A helical minibinder against a phage tail assembly protein

A lone tyrosine was the only aromatic residue at the binding site on this phage tail assembly protein from Paenibacillaceae. Beside it ran a short, greasy loop, and a separate helical stretch mixed nonpolar side chains with glutamates. The binder, 75 residues long, met this surface with two helices. All structures and outcomes below are unverified predictions from a structural model, not measurements.

Target sequence: MENYTLLRPIDFEGERVTEISYDLESLNGGDMLAIERQFLNTSNGNQYIMVKETTKEFQVYVLAKAAGKPVEFFFALKAQDFSQLTMRVNNFFIEAELATMAQAEQQS

Starting binder: GERPSGGERERERERERERIIEVYEEQLEPLSDLLEYVERRLRNGEDPPRNRRLARYIRRLLRQVHAAYEEFLAQ

Computed backbone of the complex, before any changes:
Amino acid sequence: MENYTLLRPIDFEGERVTEISYDLESLNGGDMLAIERQFLNTSNGNQYIMVKETTKEFQVYVLAKAAGKPVEFFFALKAQDFSQLTMRVNNFFIEAELATMAQAEQQS
Amino acid sequence: GERPSGGERERERERERERIIEVYEEQLEPLSDLLEYVERRLRNGEDPPRNRRLARYIRRLLRQVHAAYEEFLAQ
């Protein structure tokens, strides 16, 4: 479980929000399949995106699932906070890939 | 109901094709920029094992997008 303190608090659905709790490590394969289906259903063009994990829209769907919040909440964040949270998702996927590469190098 | 003329259907297919081309190109540009940045860091001796892996990962992503793009253009 991670906490992120907003640089620019917002009001969302009648409540002042100053921080977000989320847990990327809790996401399982079923969660990822649901996220992917949501992403593909949003726009016909998304089927041509080969590198979904590097797109901000996909990263927002991941955040929404990991935080238990609607996607609209993340689209309402101020730009600096939006960029910070989507970057954390981006780094989560990159670090998993780099760790796999490092493990393969040690085993070869 | 009214059907679009043959010319209107052809123009709509061409606009849709152009939109899809933009989706591919919009994926390539940021990845190419990121690879260039990572390769510069690598030339400067910054964290060589990590930056070599990162460059290899970005090149793999670029290959995936290029392969799909080439297949689409061949249609």
């Amino acid at each position: 479980m991670e906490n992120y303190t907003l640089l620019r608090p917002i009001d969302f659905e009648g409540e002042r929000v100053t921080e977000i709790s989320y847990d990327l490590e809790s996401l399982n394969g079923g969660d990822m399949l649901a996220i992917e289906r949501q992403f593909l259903n949003t726009s016909n063009g998304n089927q041509y995106i080969m590198v979904k994990e590097t797109t901000k829209e996909f990263q927002v769907y991941v955040l929404a699932k990991a935080a238990g919040k609607p996607v609209e909440f993340f689209f309402a964040l101020k730009a600096q906070d939006f960029s910070q949270l989507t970057m954390r998702v981006n780094n989560f996927f990159i670090e998993a890939e780099l760790a796999t590469m490092a493990q393969a190098e040690q085993q070869s | 109901g009214e059907r679009p003329s043959g010319g209107e259907r052809e123009r709509e297919r061409e606009r849709e094709r152009e939109r899809i081309i933009e989706v591919y190109e919009e994926q390539l540009e940021p990845l190419s920029d990121l690879l260039e940045y990572v390769e510069r860091r690598l030339r400067n001796g910054e964290d060589p094992p990590r930056n070599r892996r990162l460059a290899r990962y970005i090149r793999r992503l670029l290959r995936q997008v290029h392969a799909a793009y080439e297949e689409f253009l061949a249609q």

The binder's first helix lay against target Tyr48 and the loop from Ile49 to Val51. Its second helix reached both that loop and the target's helical stretch from Ile94 to Glu105. Each variant was made from, and compared with, the best design so far, called the baseline. Mutations always refer to the binder.

1. L54V shortened a leucine of the second helix that only grazed target Ile94 and Leu98. The mutation seemed to diminish predicted affinity and was dropped. Valine did rest against Leu98, so the contacts offered no clear explanation, although its branching close to the backbone generally suits a helix less well than leucine.

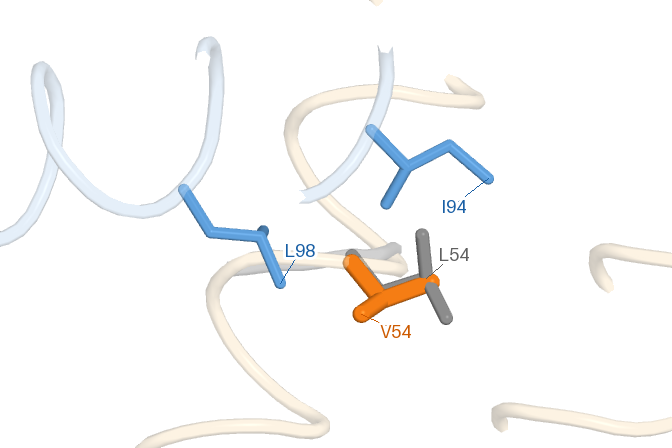
L54V near target Ile94 and Leu98, with the old side chain in gray, the new one in orange and target residues in blue, as in every close-up. Here and below, any dashes link polar atoms that lie close in one sampled model; the text follows the consensus of the predictions, so the two can differ.

2. R53F replaced a second-helix arginine that lay across target Met101 and Ala102 and formed a salt bridge with Glu105. Placed in the baseline, it shifted predicted binding very unfavorably. The model could no longer place the binder reliably. Arginine offers a flexible hydrocarbon stem and a charged tip, and a rigid, neutral ring probably could not serve both purposes.

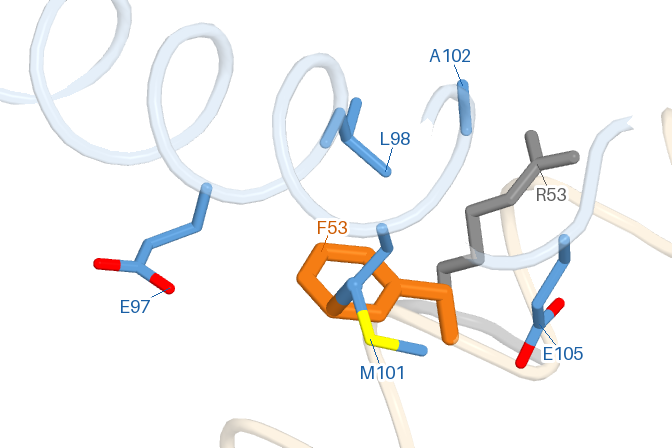
R53F beside target Glu97, Leu98, Met101, Ala102 and Glu105.

3. R60M/A68M changed two second-helix residues: Arg60, which formed a salt bridge with target Glu97, and Ala68, which touched target Met50. Set against the baseline, the variant was predicted to bind far more weakly. No dependable binding geometry emerged. The lost charge, the added bulk near Met50, or both could have been responsible.

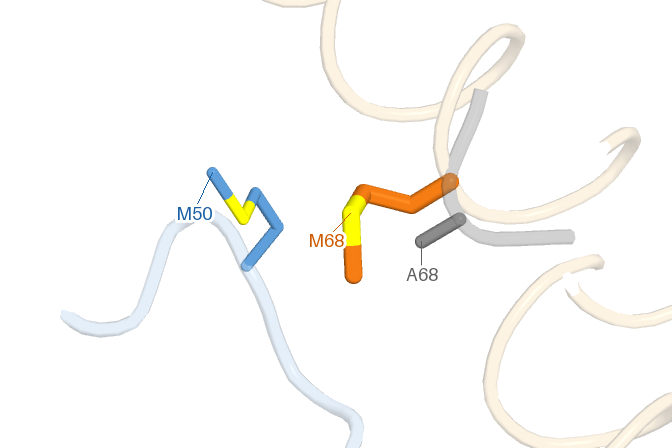
The A68M mutation beside target Met50.

4. Q27I replaced a first-helix glutamine that hydrogen-bonded to the backbone of target Tyr48 and Met50 while leaning on Ile49 and Val51. Edited this way, the binder was expected to bind much less strongly. Its position on the target became uncertain. Isoleucine cannot hydrogen-bond through its side chain, so the backbone groups of this otherwise greasy segment probably lost the partner that held the binder in register.

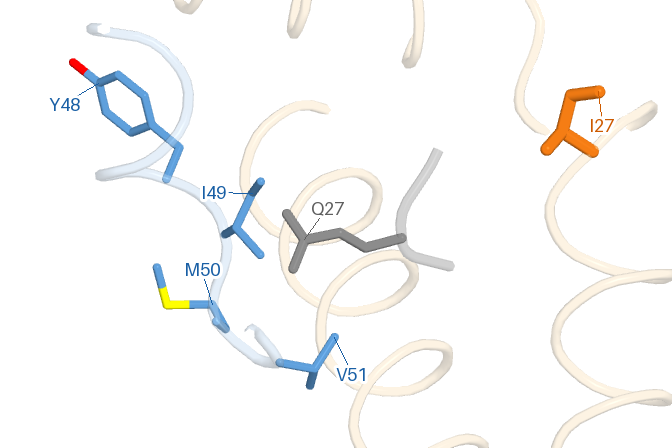
Q27I, laid onto the earlier design's pose, with target Tyr48, Ile49, Met50 and Val51.

5. I20Q/Q27I paired the same glutamine replacement with a change at Ile20, which sat against target Tyr48 earlier in the first helix. In a word, the predicted binding was worse, and by a wide margin. Again the model found no convincing placement. Because Q27I alone had done as much, the variant showed only that a glutamine at position 20 did not compensate.

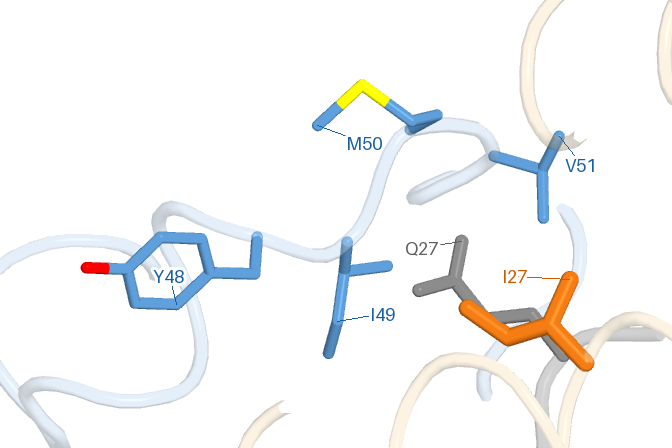
The Q27I mutation of the double variant, laid onto the earlier design's pose, with target Tyr48, Ile49, Met50 and Val51.

6. Y24F removed the hydroxyl from a first-helix tyrosine whose side chain met target Tyr48. With it, the modelled binder held the target about as firmly as before, and the baseline stayed unchanged. Phenylalanine kept the contact with Tyr48, suggesting that the ring did the work and the hydroxyl added little.

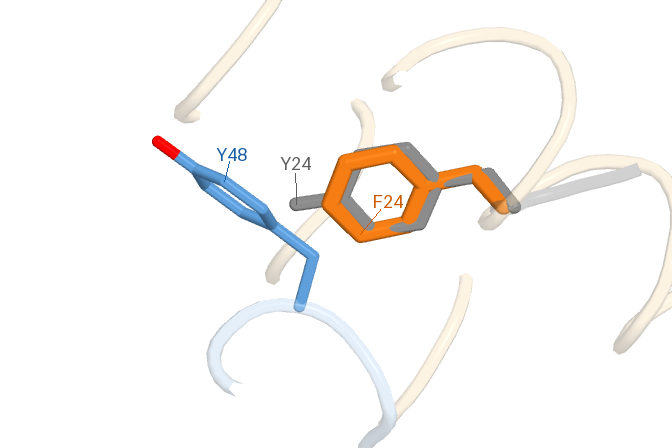
Y24F beside target Tyr48.

7. Y24F/A68G repeated that change next to target Tyr48 and also removed the methyl group with which Ala68 touched target Met50. The pair seemed to enhance predicted affinity and became the baseline. Gly68 only brushed Met50, which Phe24 now reached in addition to Tyr48. Binder Phe72, Leu54 and Arg56 gained contacts with target Tyr48, Leu98 and Met101, respectively, while binder Leu31 left Val51 and binder Tyr57 left Met101. Since Y24F alone had been neutral, the glycine probably made the difference, perhaps by giving Met50 room to settle between the helices, though it was never tested without Phe24.

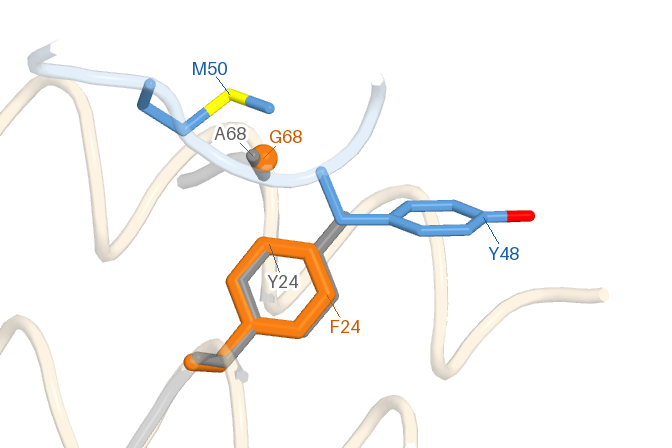
Y24F/A68G with target Tyr48 and Met50.

8. P30F exchanged a first-helix proline that had no steady contact with the target. Introduced into the new baseline, it moved predicted binding sharply in the unfavorable direction. The ring barely reached target Thr54, and binder Leu31 regained Val51, neither of which explained the loss. Proline often bends a helix, and that shape may have mattered here.

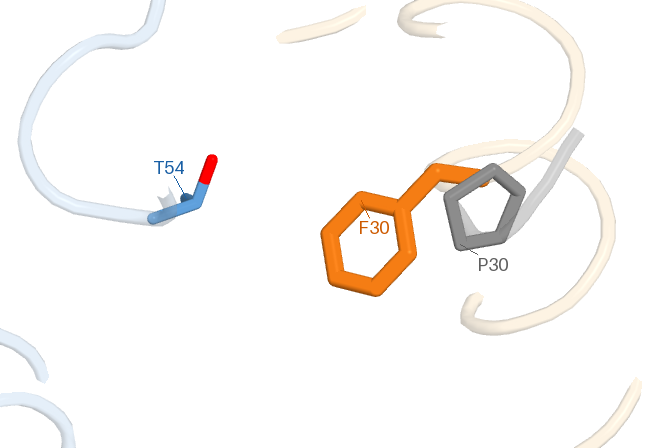
P30F near target Thr54.

9. R50Y replaced a second-helix arginine that formed a salt bridge with target Glu95 and lay against Leu98. Variant and baseline were predicted to bind about equally, so the baseline was retained. Tyrosine kept the Leu98 contact but not the salt bridge, and binder Leu54 slipped off Leu98. The pairing with Glu95 thus appeared dispensable, at least with a ring covering the neighboring leucine.

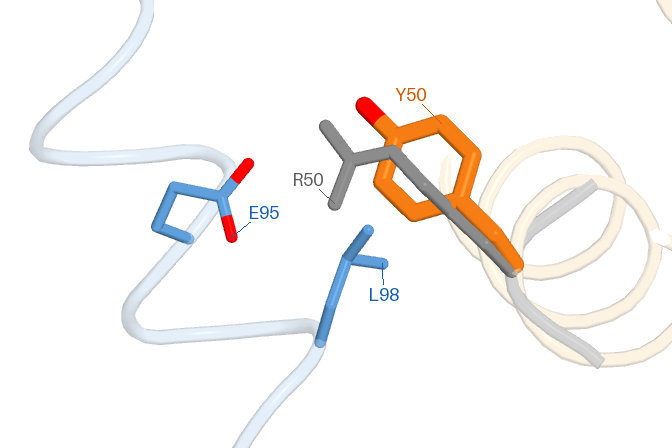
R50Y beside target Glu95 and Leu98.

10. G68F put a large ring in place of the glycine that skimmed target Met50. So altered, the binder was expected to bind far less strongly. Phe68 touched both Tyr48 and Met50, and binder Tyr57 recovered its contact with target Met101. More contact was no advantage here: the ring may have occupied space that the target needed for a close fit.

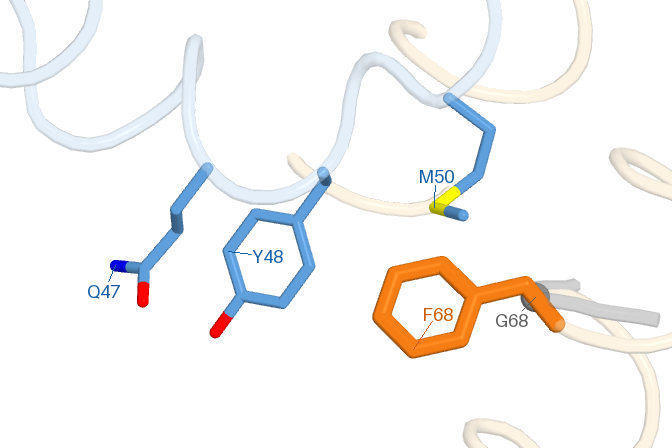
G68F with target Gln47, Tyr48 and Met50.

11. I20Y enlarged the first-helix isoleucine that rested on target Tyr48. The one-word verdict on predicted binding was worse. Tyr20 kept that contact and extended to target Asn44 and Gly45, so no lost contact accounted for the result. A compact aliphatic side chain may simply have fitted beside the target's ring better than a long, polar-tipped one.

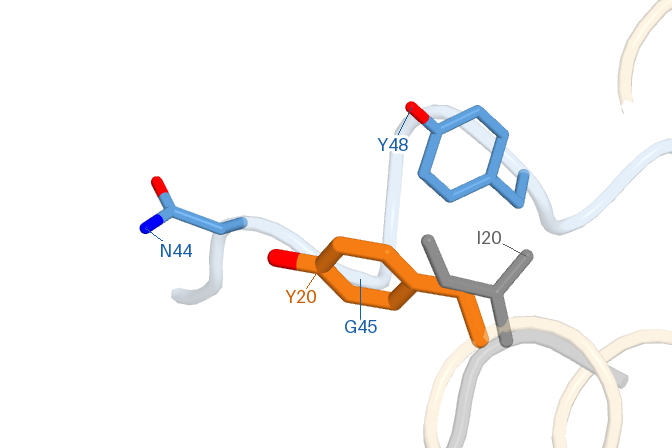
I20Y with target Asn44, Gly45 and Tyr48.

12. Y57K substituted lysine for a second-helix tyrosine that lay against target Glu97. With this mutation, the binder was computed to hold the target much less firmly. No trustworthy complex was obtained, even though a positive charge might seem a natural partner for glutamate. The broad ring probably supplied a packing surface that a thin, flexible chain could not.

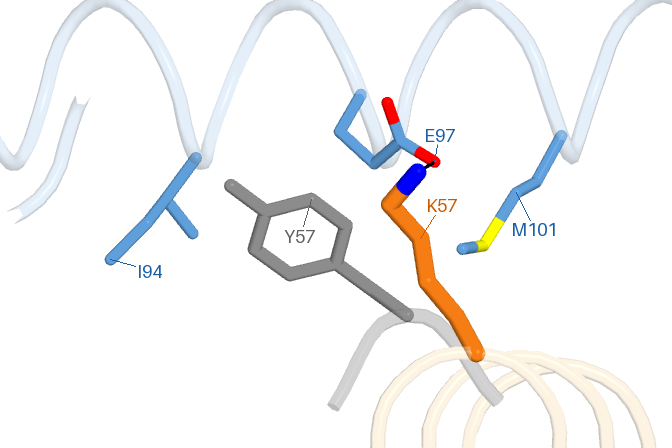
Y57K near target Ile94, Glu97 and Met101.

13. R53W returned to the arginine that covered target Met101 and Ala102 and paired with Glu105. The mutation seemed to diminish predicted affinity greatly. Tryptophan touched Leu98 and Met101 but gave up Ala102 and the salt bridge. Binder Arg50 also lost Glu95 and Leu98, and binder Leu54 lost Leu98. As with phenylalanine, a bulky neutral ring appeared to be a poor substitute, and here it apparently displaced its neighbors too.

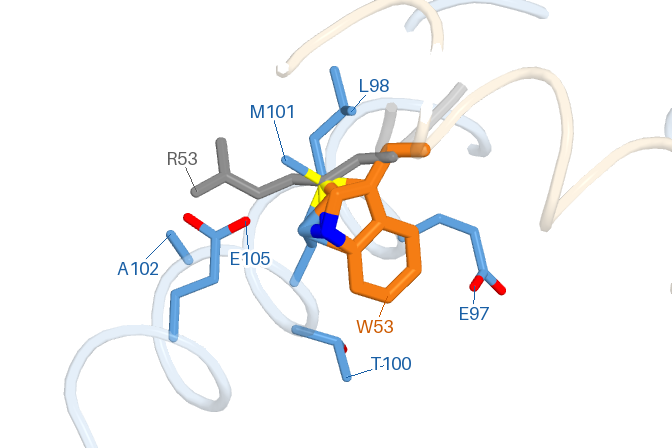
R53W with target Glu97, Leu98, Thr100, Met101, Ala102 and Glu105.

14. F24L swapped the first-helix ring touching target Tyr48 and Met50 for an aliphatic side chain. In the baseline, it caused a large unfavorable shift in predicted binding. Leucine reached the same residues, binder Leu31 regained target Val51, and binder Gln64 added a hydrogen bond to the Met50 backbone. These contacts did not explain the loss, but the near equivalence of tyrosine and phenylalanine suggested that a flat aromatic face was what mattered.

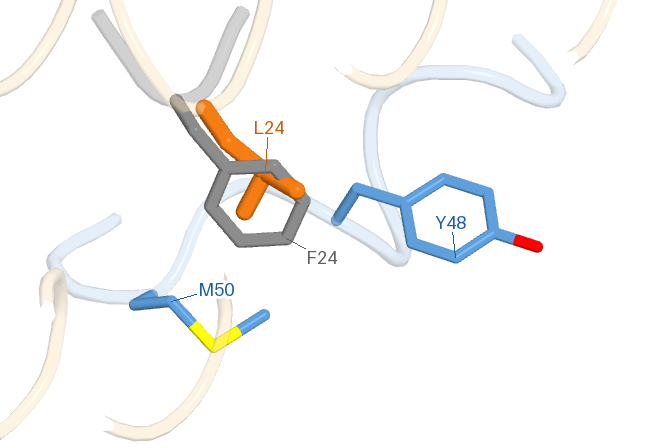
F24L beside target Tyr48 and Met50.

15. V23E/G68V placed a charge at first-helix Val23, which touched target Tyr48, and a branched side chain at Gly68, which lightly met target Met50. Compared with the baseline, this variant was predicted to bind far more weakly. The model could not settle on an arrangement of the two proteins. A carboxylate against the ring and crowding at Met50 were both plausible causes, and they could not be separated.

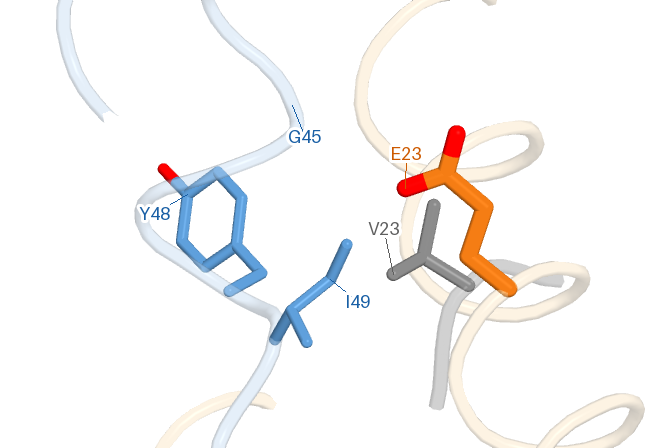
The V23E mutation, laid onto the earlier design's pose, with target Gly45, Tyr48 and Ile49.

16. V23I added one carbon to the same valine beside target Tyr48. Edited in this way, the binder was expected to bind more strongly, and the variant became the baseline. Ile23 kept Tyr48 and also reached target Gly45. Glycine leaves its backbone exposed, and the slightly longer nonpolar side chain probably covered that surface without disturbing the ring.

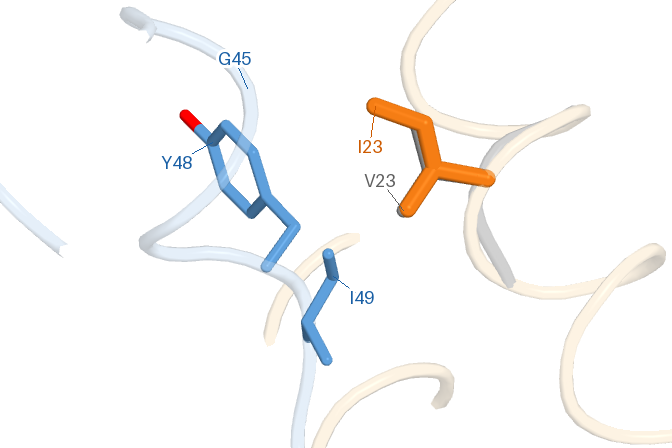
V23I with target Gly45, Tyr48 and Ile49.

17. G68S gave a small polar side chain to the glycine at the edge of target Met50. In short, predicted binding was much worse. Ser68 pressed on Met50, while binder Phe24 lost it. Binder Tyr57 traded target Ile94 for Met101, Arg60 stopped packing against target Glu97, and Gln27 gained target Val51. Together with the alanine and phenylalanine results, this suggested that even a small side chain here altered how the whole binder sat.

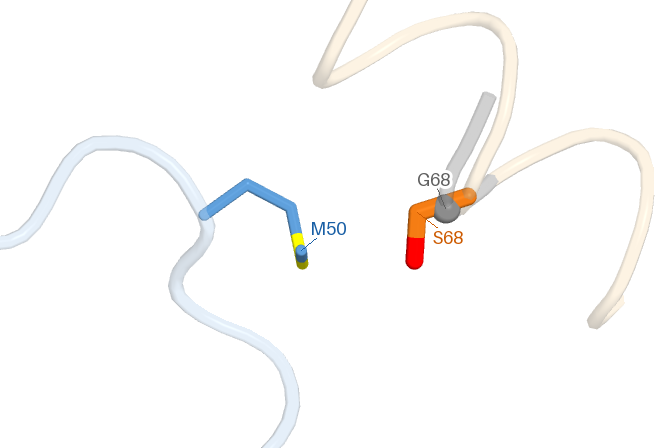
G68S beside target Met50.

18. R53W/R60K changed two second-helix arginines: Arg53, on target Met101, Ala102 and Glu105, and Arg60, which both lay along target Glu97 and formed a salt bridge with it. With the pair, the modelled binder held the target far less firmly. Trp53 again touched Leu98 and Met101 without pairing with Glu105, and Lys60 kept the salt bridge but not the packing. R53W had been very unfavorable by itself, so the effect of lysine remained unknown.

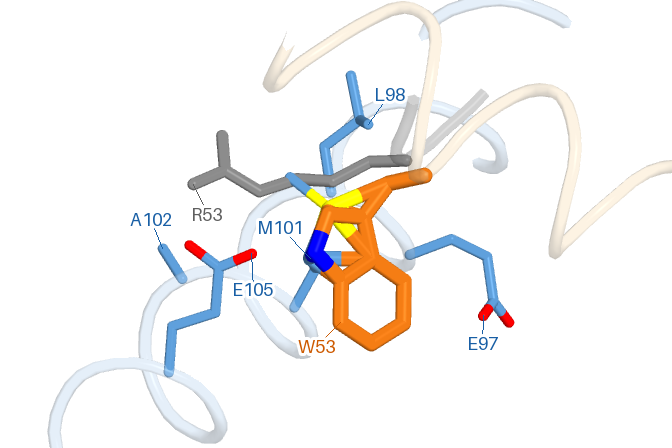
The R53W mutation of the double variant with target Glu97, Leu98, Met101, Ala102 and Glu105.

The best design overall was variant 16, which carried V23I/Y24F/A68G. It was predicted to bind far better than the starting binder, with a confidently modelled interface.

Final binder: GERPSGGERERERERERERIIEIFEEQLEPLSDLLEYVERRLRNGEDPPRNRRLARYIRRLLRQVHAGYEEFLAQ

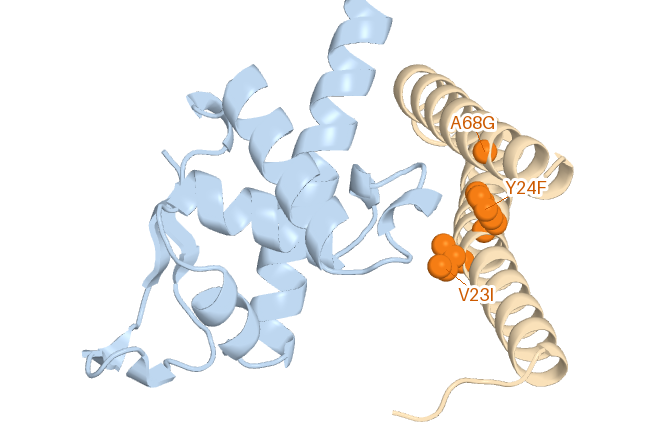
The whole final complex, with the target in pale blue, the binder in pale orange and the side chains that differ from the start as orange spheres.

Around target Tyr48 and Met50, the predictions favored a close nonpolar fit with one polar anchor. The binder did best with isoleucine at positions 20 and 23, an aromatic ring at 24, and glutamine at 27 to hydrogen-bond to the target backbone. Position 68 was best left as glycine, apparently to make room for Met50. Binder Phe72 on Tyr48, and Leu61 and Val65 on target Val51, completed this patch but were never varied.

Along the target's glutamate-bearing helix, the predictions favored arginine at binder position 53, spanning Met101, Ala102 and Glu105, and tyrosine at 57, against Ile94 and Glu97. Arg56 and Arg60 added salt bridges to Glu105 and Glu97, although neither was tested alone, while position 50 accepted either arginine or tyrosine over Leu98. The changes to avoid, by these predictions, were a ring at 53, lysine at 57, isoleucine at 27, leucine at 24, phenylalanine for Pro30 and added bulk at 68, and, at a smaller cost, tyrosine at 20 or valine at 54.